# Fitting an antibody to a patch of mixed polarity on an HPF/RaiA protein

This site asks a binder to cover exposed nonpolar side chains while accommodating acidic and basic ones right beside them. The target is an HPF/RaiA family ribosome-associated protein from Chromatiaceae, and the binder is an antibody Fv. Every structure and binding outcome here is computed, with nothing measured.

Target sequence: MSVRISGDMLALDRKIKKRINQLAAALEARFPNQPLEIQARISEEFDQLHGHRVRCELLTVAQERQQVIVREARKQAEEAIDAAFAGLKTKLRRLRTRDLGKQLKQTMLHATGT

Starting Fv: VH: EVQLEQSGAELMKPGASVKISCKATGYTFTRSLFEWIKQRPGHSLEWIGEISLYSRSIYYNEKVKGKVTFTADASSNTAYMQLSSLTSEDSAVYYCARGYPSTVYWGQGTTLTVSS VL: DIELTQSPATLSVTPGDSVSLSCRASQSVSNELHWYQQKSHESPRLLIKYASTLMSGIPSRFSGSGSGTDFTLSINSVETEDFGVYFCQQSGSDSDTFGGGTKLDIK

This is the structural model for those sequences.
Amino acid sequence: MSVRISGDMLALDRKIKKRINQLAAALEARFPNQPLEIQARISEEFDQLHGHRVRCELLTVAQERQQVIVREARKQAEEAIDAAFAGLKTKLRRLRTRDLGKQLKQTMLHATGT
Amino acid sequence: EVQLEQSGAELMKPGASVKISCKATGYTFTRSLFEWIKQRPGHSLEWIGEISLYSRSIYYNEKVKGKVTFTADASSNTAYMQLSSLTSEDSAVYYCARGYPSTVYWGQGTTLTVSS
Amino acid sequence: DIELTQSPATLSVTPGDSVSLSCRASQSVSNELHWYQQKSHESPRLLIKYASTLMSGIPSRFSGSGSGTDFTLSINSVETEDFGVYFCQQSGSDSDTFGGGTKLDIK
């Protein structure tokens, strides 16, 4: 399992790094046939409506070199990180379901067309 | 632009306690992550631990558990490391460091000598 | 703790020589291996982060390679300002550790 963590000083924080690595490992375990190389960018931002927030941006490459990007921002780092990984999991599940549907359709066309 | 200035050299007796300071200038202190590193003469560097004001966490190297206490004072932009029950094994140069995405800033070091 | 073994312990070279310094980890640290230079009576200076990323202001004659357990710092055409001690550091575990260092002496 490989996750690259970048961003501002939050990306060097040991507690934050541990949480990201834990969630990345859990995510990889749920997609065992899909190698995931996740890039996580953690940074502080100021939102005029919400004040100081932590942004967690996750990037990975899915099947057929399709980029998957999730961006979440919350007042607390753990909330932003958890939300971002939940969103990534949802997107990867949707892509896997679509891919399985395409494979089943292709297989049925071969069987009926032969 | 970021500078870490550490307190001066200390001469201490066994059994005493000492508090080494690290004052940061150039950035807002309350969002800082500080690392502490020990270097005994003729030895390599040894990571002591870190204090984060982002996650409000402190991590100590297991080898120094019970010997070291980290604190910080945001009003003075200063991080502190206290060493207790000093022995000759604590004689070393102690560095503070702050990580940034672009580089790592190091203090000038604080020499601690513990002798009877 | 992850033990970092650096070799050689000392390396004597003539300016203009190219050298490679080795750092071996007892367990995989992925790419979380960093290189520092420490000159006499100075604080360490970060040269390379994450195995191969050269820090701003560090001469391009320095480069790093490796992943997992075997890492190399290379200096192409050593200059007189490069002598000193070089340390590797890992951040891939709960406790950071440093190698024992390689002293680069000018012959």
């Amino acid at each position: 399992m490989s996750v690259r963590i970048s961003g501002d000083m939050l990306a060097l924080d040991r507690k934050i790094k541990k949480r990201i690595n834990q969630l990345a490992a859990a995510l990889e375990a749920r997609f065992p046939n899909q190698p995931l190389e996740i890039q996580a960018r953690i940074s502080e931002e100021f939102d005029q409506l919400h004040g100081h927030r932590v942004r967690c941006e996750l990037l990975t490459v899915a099947q057929e070199r399709q980029q998957v990007i999730v961006r979440e921002a919350r007042k607390q780092a753990e909330e932003a990180i958890d939300a971002a990984f939940a969103g990534l999991k949802t997107k990867l599940r949707r892509l896997r379901t679509r891919d399985l549907g395409k494979q089943l359709k292709q297989t049925m066309l071969h069987a009926t067309g032969t | 632009e970021v500078q870490l200035e550490q307190s001066g050299a200390e001469l201490m007796k066994p059994g005493a306690s000492v508090k080494i300071s690290c004052k940061a200038t150039g950035y807002t202190f309350t969002r800082s992550l500080f690392e502490w590193i020990k270097q005994r003469p003729g030895h390599s560097l040894e990571w002591i631990g870190e204090i984060s004001l982002y996650s409000r966490s402190i991590y100590y190297n297991e080898k120094v558990k019970g010997k070291v206490t980290f604190t910080a004072d945001a009003s003075s932009n200063t991080a502190y490391m206290q060493l207790s029950s000093l022995t000759s094994e604590d004689s070393a140069v102690y560095y503070c460091a702050r990580g940034y995405p672009s580089t790592v800033y190091w203090g000038q070091g604080t020499t601690l000598t513990v002798s009877s | 703790d992850i033990e970092l073994t650096q070799s050689p312990a000392t390396l004597s070279v003539t300016p203009g020589d190219s050298v490679s310094l080795s750092c071996r980890a007892s367990q995989s640290v992925s790419n979380e291996l960093h290189w520092y230079q420490q000159k006499s009576h100075e604080s360490p200076r970060l040269l390379i982060k994450y195995a191969s990323t050269l820090m701003s202001g560090i001469p391009s004659r320095f480069s790093g390679s490796g992943s997992g357990t075997d890492f190399t710092l290379s200096i192409n055409s050593v200059e007189t300002e490069d002598f000193g001690v070089y340390f590797c550091q890992q951040s891939g575990s709960d406790s950071d550790t440093f190698g024992g260092g390689t002293k680069l002496d000018i012959k």

Numbering is sequential along each chain. Each mutant is compared with the reference, the best design so far, and its swaps are kept only where stated.

## The heavy-chain loops

Heavy-chain T28N alters a CDR-H1 threonine with no lasting target contact. Predicted affinity is essentially unchanged. The asparagine also stays clear of the target, which probably explains the indifference.

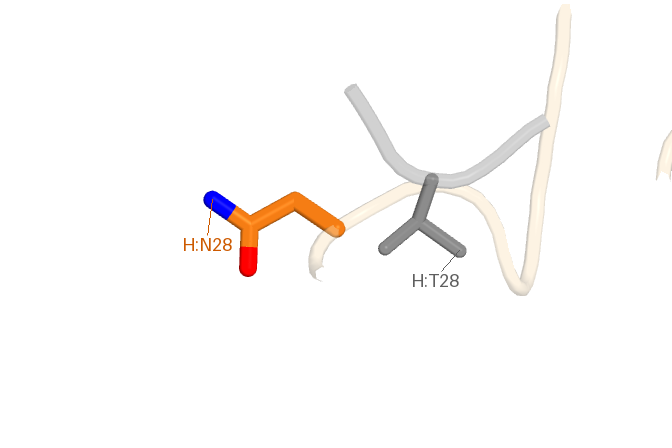
Heavy-chain T28N, old side chain gray and new orange, with no target residue (blue in other close-ups) near enough to draw. Throughout, dashed lines are the polar contacts of just the one model drawn; the discussion ignores those that don't recur across predictions.

The next mutant combines heavy-chain S32I, S57Q, R98P and Y100F. S57 rests against target K15, Y100 lies on target M9, R98 grazes M9, and S32 has no regular partner. This is a poorer predicted binder. It cannot be placed reliably on the target; proline may distort the base of CDR-H3, but no single swap can be blamed.

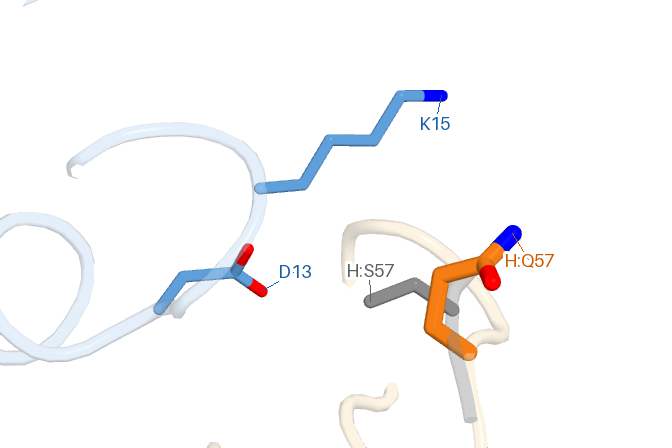
Heavy-chain S57Q with target D13 and K15.

## CDR-L2 and the target's first strand

Light-chain Y50F removes the hydroxyl from a ring that only brushes target I5 and L12. The swap is expected to help, and it joins the reference. Phenylalanine settles against target I5, S6, A11 and L12, plausibly because it can enter this largely nonpolar patch without burying a polar group.

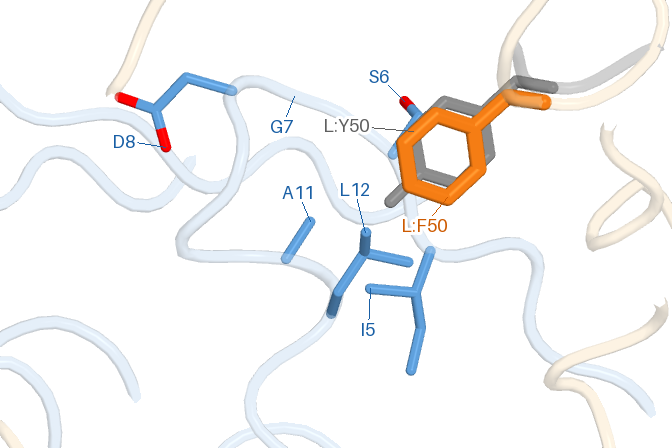
Light-chain Y50F, with the old binder laid onto the new pose, near target I5, S6, A11 and L12.

## Around the target's charged side chains

Heavy-chain R31G replaces a CDR-H1 arginine that forms a salt bridge with target E44. Predicted affinity is far lower, and no dependable pose emerges. Glycine removes bulk and loosens the backbone, so the lost charge need not be the cause.

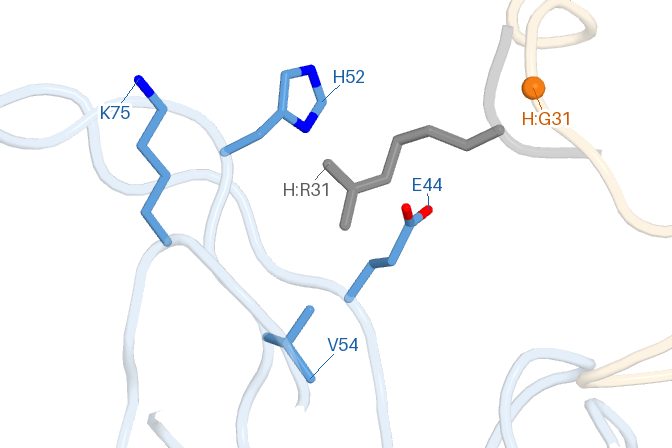
Heavy-chain R31G, laid onto the earlier design's pose, with target E44, H52, V54 and K75.

Heavy-chain S52W comes together with light-chain N31F, E32D and S93M. Heavy-chain S52 hydrogen-bonds to target D13, while light-chain N31 touches target R4, E32 pairs with target K17, and the S93 backbone bonds to target R14. The combination is expected to hurt, and its binding geometry is uncertain. Tryptophan may crowd D13, though the other swaps could matter as much.

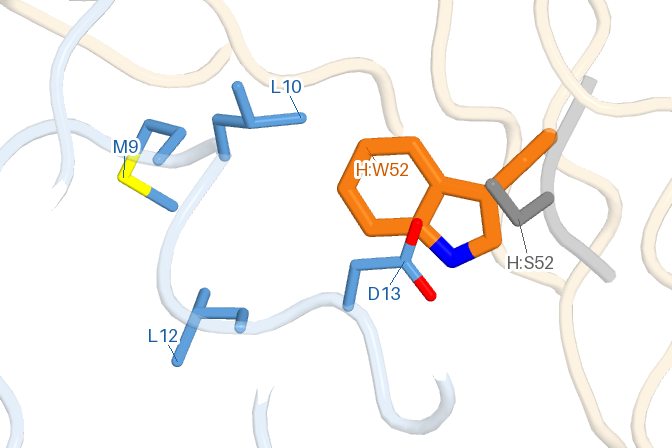
Heavy-chain S52W with target M9, L10, L12 and D13.

In CDR-H2, heavy-chain Y59E changes a tyrosine lying against target R14, K15 and K18. The mutant is a much poorer predicted binder, with no trustworthy pose. Although these neighbours are positive, their long hydrocarbon stems may be better served by a broad ring than by a carboxylate.

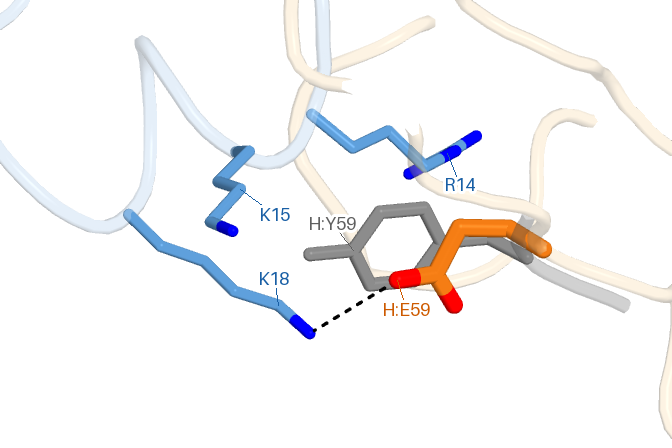
Heavy-chain Y59E with target R14, K15 and K18.

Heavy-chain L33E exchanges a CDR-H1 leucine that contacts target L12 and D13. Predicted affinity falls steeply, and the complex becomes ill defined. The likely cost is placing a negative charge against both a nonpolar side chain and another acid.

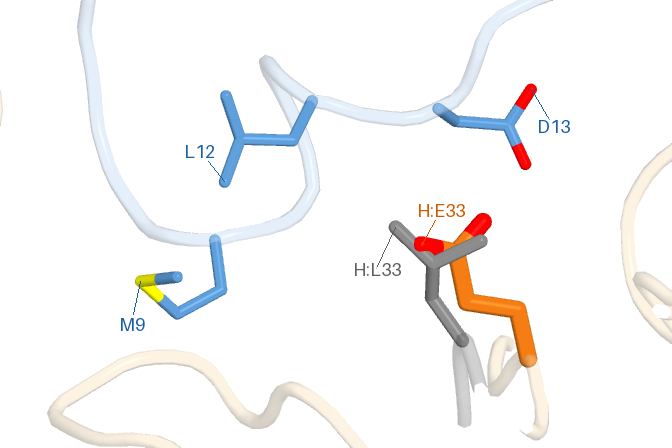
Heavy-chain L33E with target M9, L12 and D13.

## The loops around target M9, L12 and K17

Light-chain S91H enlarges a CDR-L3 serine whose backbone hydrogen-bonds to target K17. This swap is expected to hurt. Histidine keeps that bond, leans on target L12 and K17, and adds a hydrogen bond to the L12 backbone, so the contacts do not explain the loss.

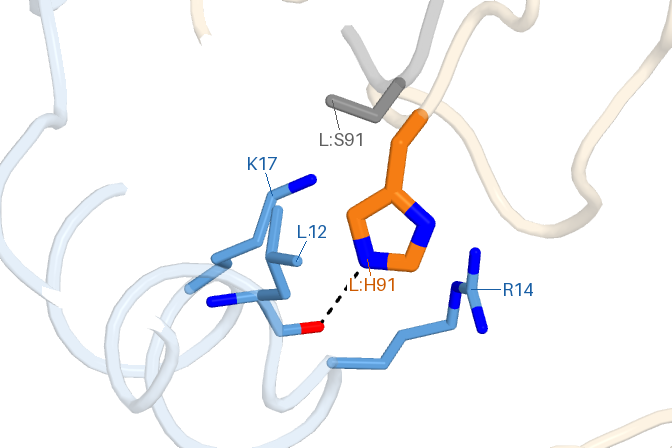
Light-chain S91H with target L12, R14 and K17.

Heavy-chain G99L adds a side chain to a CDR-H3 position that scarcely reaches target M9. Predicted affinity is far higher, and the mutant becomes the reference. Leucine meets both M9 and L12 of the target, probably filling a gap and shielding them from water.

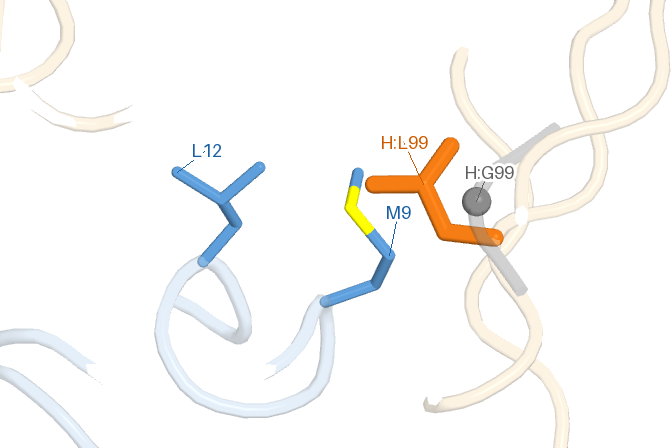
Heavy-chain G99L with target M9 and L12.

Light-chain E32Q neutralizes the CDR-L1 glutamate that is salt-bridged to target K17. The result is a better predicted binder and is carried forward. Glutamine hydrogen-bonds to K17 and to the backbone of target I5. An amide can both donate and accept hydrogen bonds, which may suit this spot better than a charge.

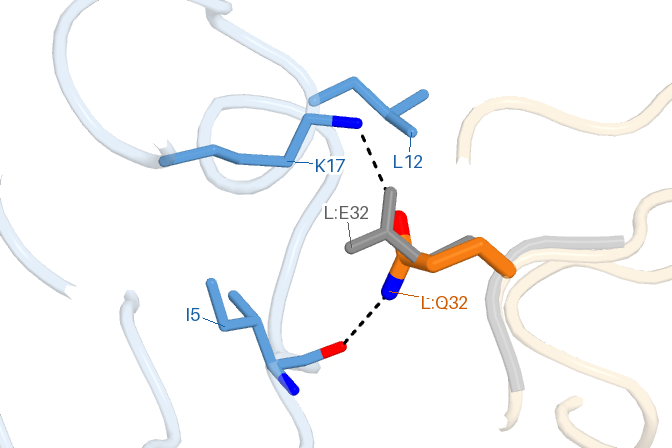
Light-chain E32Q with target I5, L12 and K17.

Heavy-chain T103S trims a CDR-H3 threonine in marginal contact with target M9. The swap is expected to make little difference. Serine is equally peripheral, suggesting that the methyl group contributes little. Elsewhere, heavy-chain E50 loses its salt bridge to target R14 without evident cost.

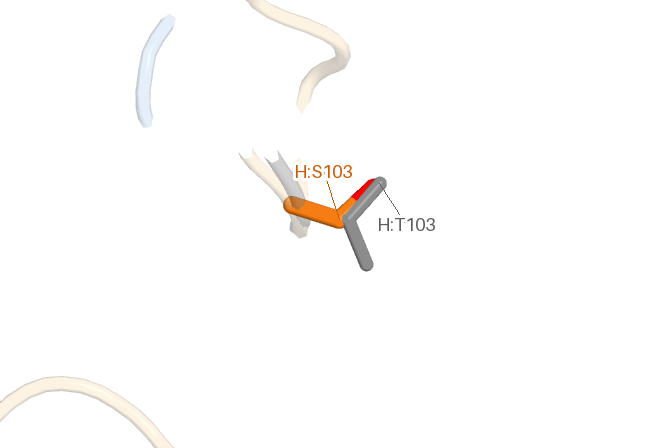
Heavy-chain T103S, with no target residue close enough to draw.

## CDR-H2 and the surrounding loops

Another mutant joins heavy-chain S55Q and Y100L with light-chain H34W and S91D. Heavy-chain S55 hydrogen-bonds to target D13 and, through its backbone, to target K15, while Y100 now only skims target M9. Light-chain H34 touches target L12, and S91 has its backbone bond to target K17.

Predicted affinity is much lower. Heavy-chain Q55 contacts target D13 and I16 without either hydrogen bond, and light-chain W34 finds no stable partner. Heavy-chain Y54 also shifts from target I16, V54 and A77 toward E44. These losses may outweigh the packing of heavy-chain L100 on M9 and the new salt bridges from light-chain D91 to target R14 and K17.

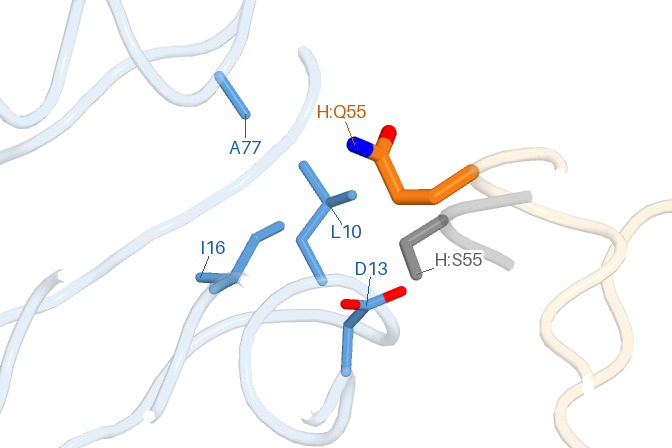
Heavy-chain S55Q, with the old binder laid onto the new pose, near target L10, D13, I16 and A77.

Heavy-chain S55Y changes only that serine, with its bonds to target D13 and K15. It gives a poorer predicted binder. Tyrosine lies against target D13, K15 and I16 but makes neither bond. Neighbouring heavy-chain Y54 loses its hold on target L10, I16 and V54, although CDR-H1 gains contacts. Both replacements at position 55 suggest that a small hydrogen-bonding residue fits best.

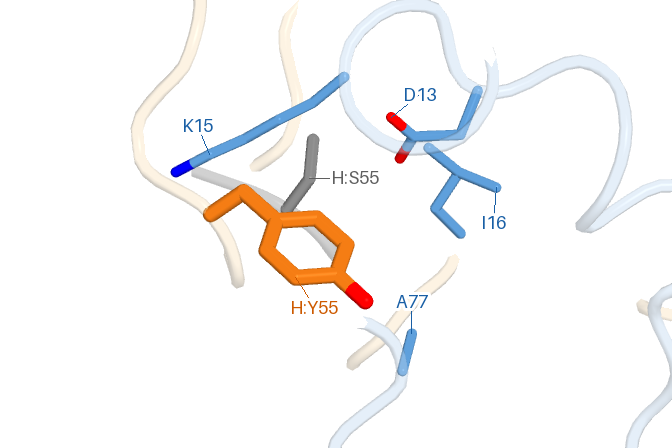
Heavy-chain S55Y with target D13, K15, I16 and A77.

Heavy-chain E50R reverses the charge of a glutamate that sits near acidic target D13 and holds target R14 by a salt bridge and a bond to its backbone. Predicted affinity stays about level. Arginine rests on target L12 instead, and some nearby packing is lost while hydrogen bonds form elsewhere. Relief of the repulsion with D13 may offset the lost attraction.

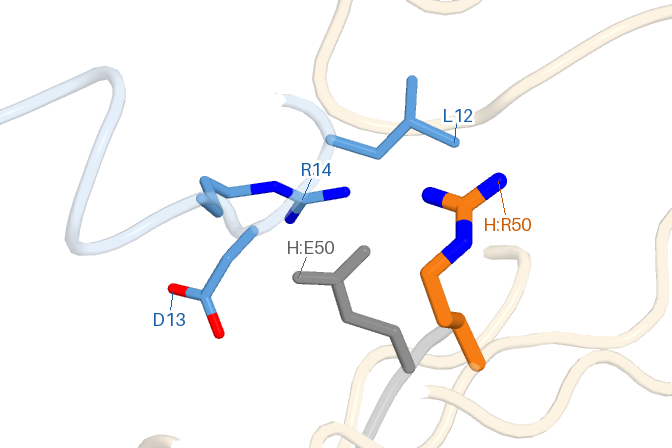
Heavy-chain E50R with target L12, D13 and R14.

Heavy-chain R31L revisits an arginine that, in this reference, only grazes target L10, E44 and K75. The mutant is a comparable predicted binder. Leucine packs against target E44 and H52. Set beside the glycine result on an earlier reference, this suggests that having a side chain matters more than having a charge.

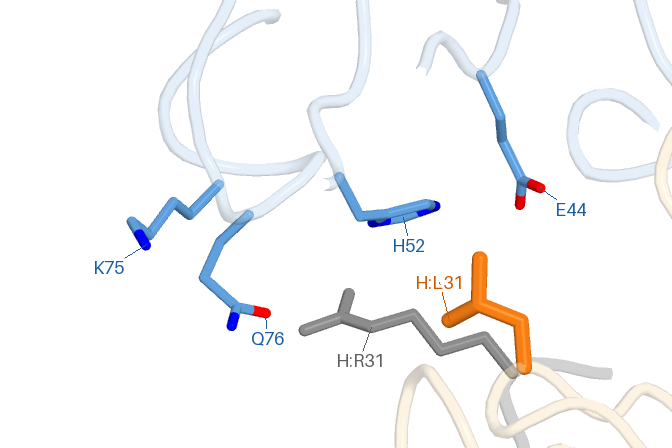
Heavy-chain R31L with target E44, H52, K75 and Q76.

Heavy-chain Y54L replaces a ring spanning target L10, I16, V54 and A77. The expected effect is roughly neutral. Leucine retains only L10, and the salt bridge from heavy-chain E50 to target R14 lapses. Nonpolar contact with L10 may be enough here.

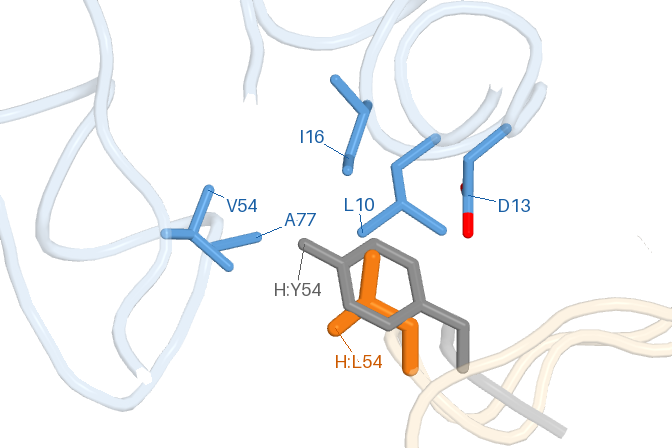
Heavy-chain Y54L with target L10, D13, I16, V54 and A77.

Heavy-chain T28N, S57I, P101G and T103S are made together. T28 is off the interface, S57 touches target K15, and T103 brushes target M9. P101 lies against target D8, L10 and E44 and shares a backbone-to-backbone hydrogen bond with M9.

Predicted affinity is higher, and all four swaps are kept. Heavy-chain I57 still contacts K15, G101 retains only the backbone bond, and N28 and S103 remain peripheral. Heavy-chain Y54 trades contact with target V54 for a bond to the target A77 backbone, while heavy-chain E50 loosens on target R14. T28N and T103S are neutral individually, so better cover of the lysine stem or a more adaptable CDR-H3 may be responsible, but neither is isolated.

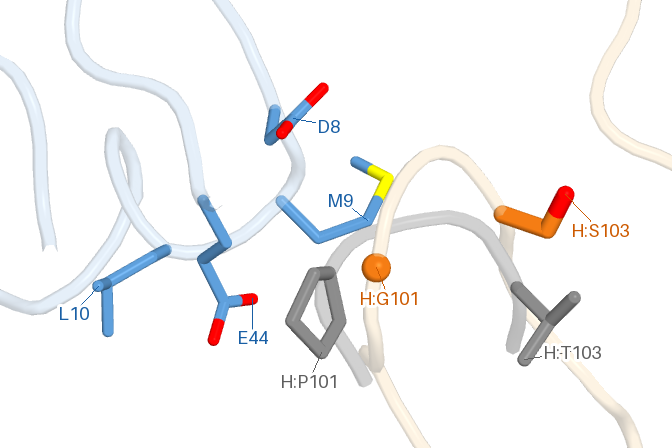
Heavy-chain P101G and T103S with target D8, M9, L10 and E44.

## The whole interface

That mutant is the best design overall and a far better predicted binder than the start. It carries heavy-chain T28N, S57I, G99L, P101G and T103S, plus light-chain E32Q and Y50F.

Final Fv: VH: EVQLEQSGAELMKPGASVKISCKATGYNFTRSLFEWIKQRPGHSLEWIGEISLYSRIIYYNEKVKGKVTFTADASSNTAYMQLSSLTSEDSAVYYCARLYGSSVYWGQGTTLTVSS VL: DIELTQSPATLSVTPGDSVSLSCRASQSVSNQLHWYQQKSHESPRLLIKFASTLMSGIPSRFSGSGSGTDFTLSINSVETEDFGVYFCQQSGSDSDTFGGGTKLDIK

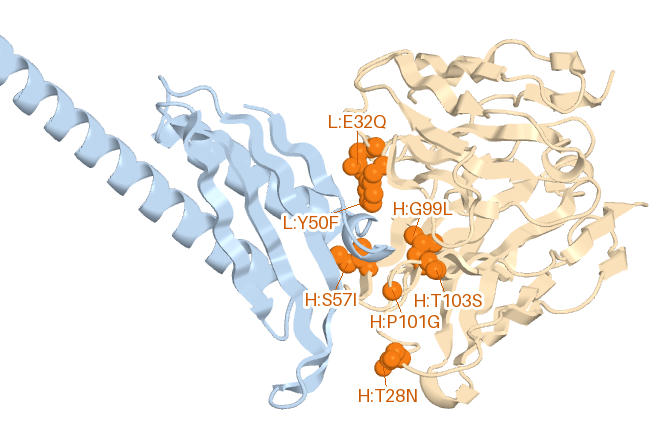
The final complex, target pale blue and binder pale orange, with side chains that differ from the start as orange spheres.

The predictions favor nonpolar cover for target I5, M9 and L12, supplied by heavy-chain L99 and light-chain F50, with a neutral amide at light-chain 32 to reach the target backbone. Around target D13, they favor leucine at heavy-chain 33 and a small hydrogen-bonding residue at heavy-chain 55, and probably at 52. Target R14 is modelled against heavy-chain W47 and Y59, with salt bridges to light-chain D96 and the apparently dispensable heavy-chain E50. Heavy-chain 31 and 54 tolerate leucine.

The predictions argue against glutamate at heavy-chain 33 or 59, glycine at heavy-chain 31, and added bulk at heavy-chain 55 or light-chain 91. Despite its many charges, this site seems to reward fitted nonpolar packing and well-placed hydrogen bonds more than extra charge pairs.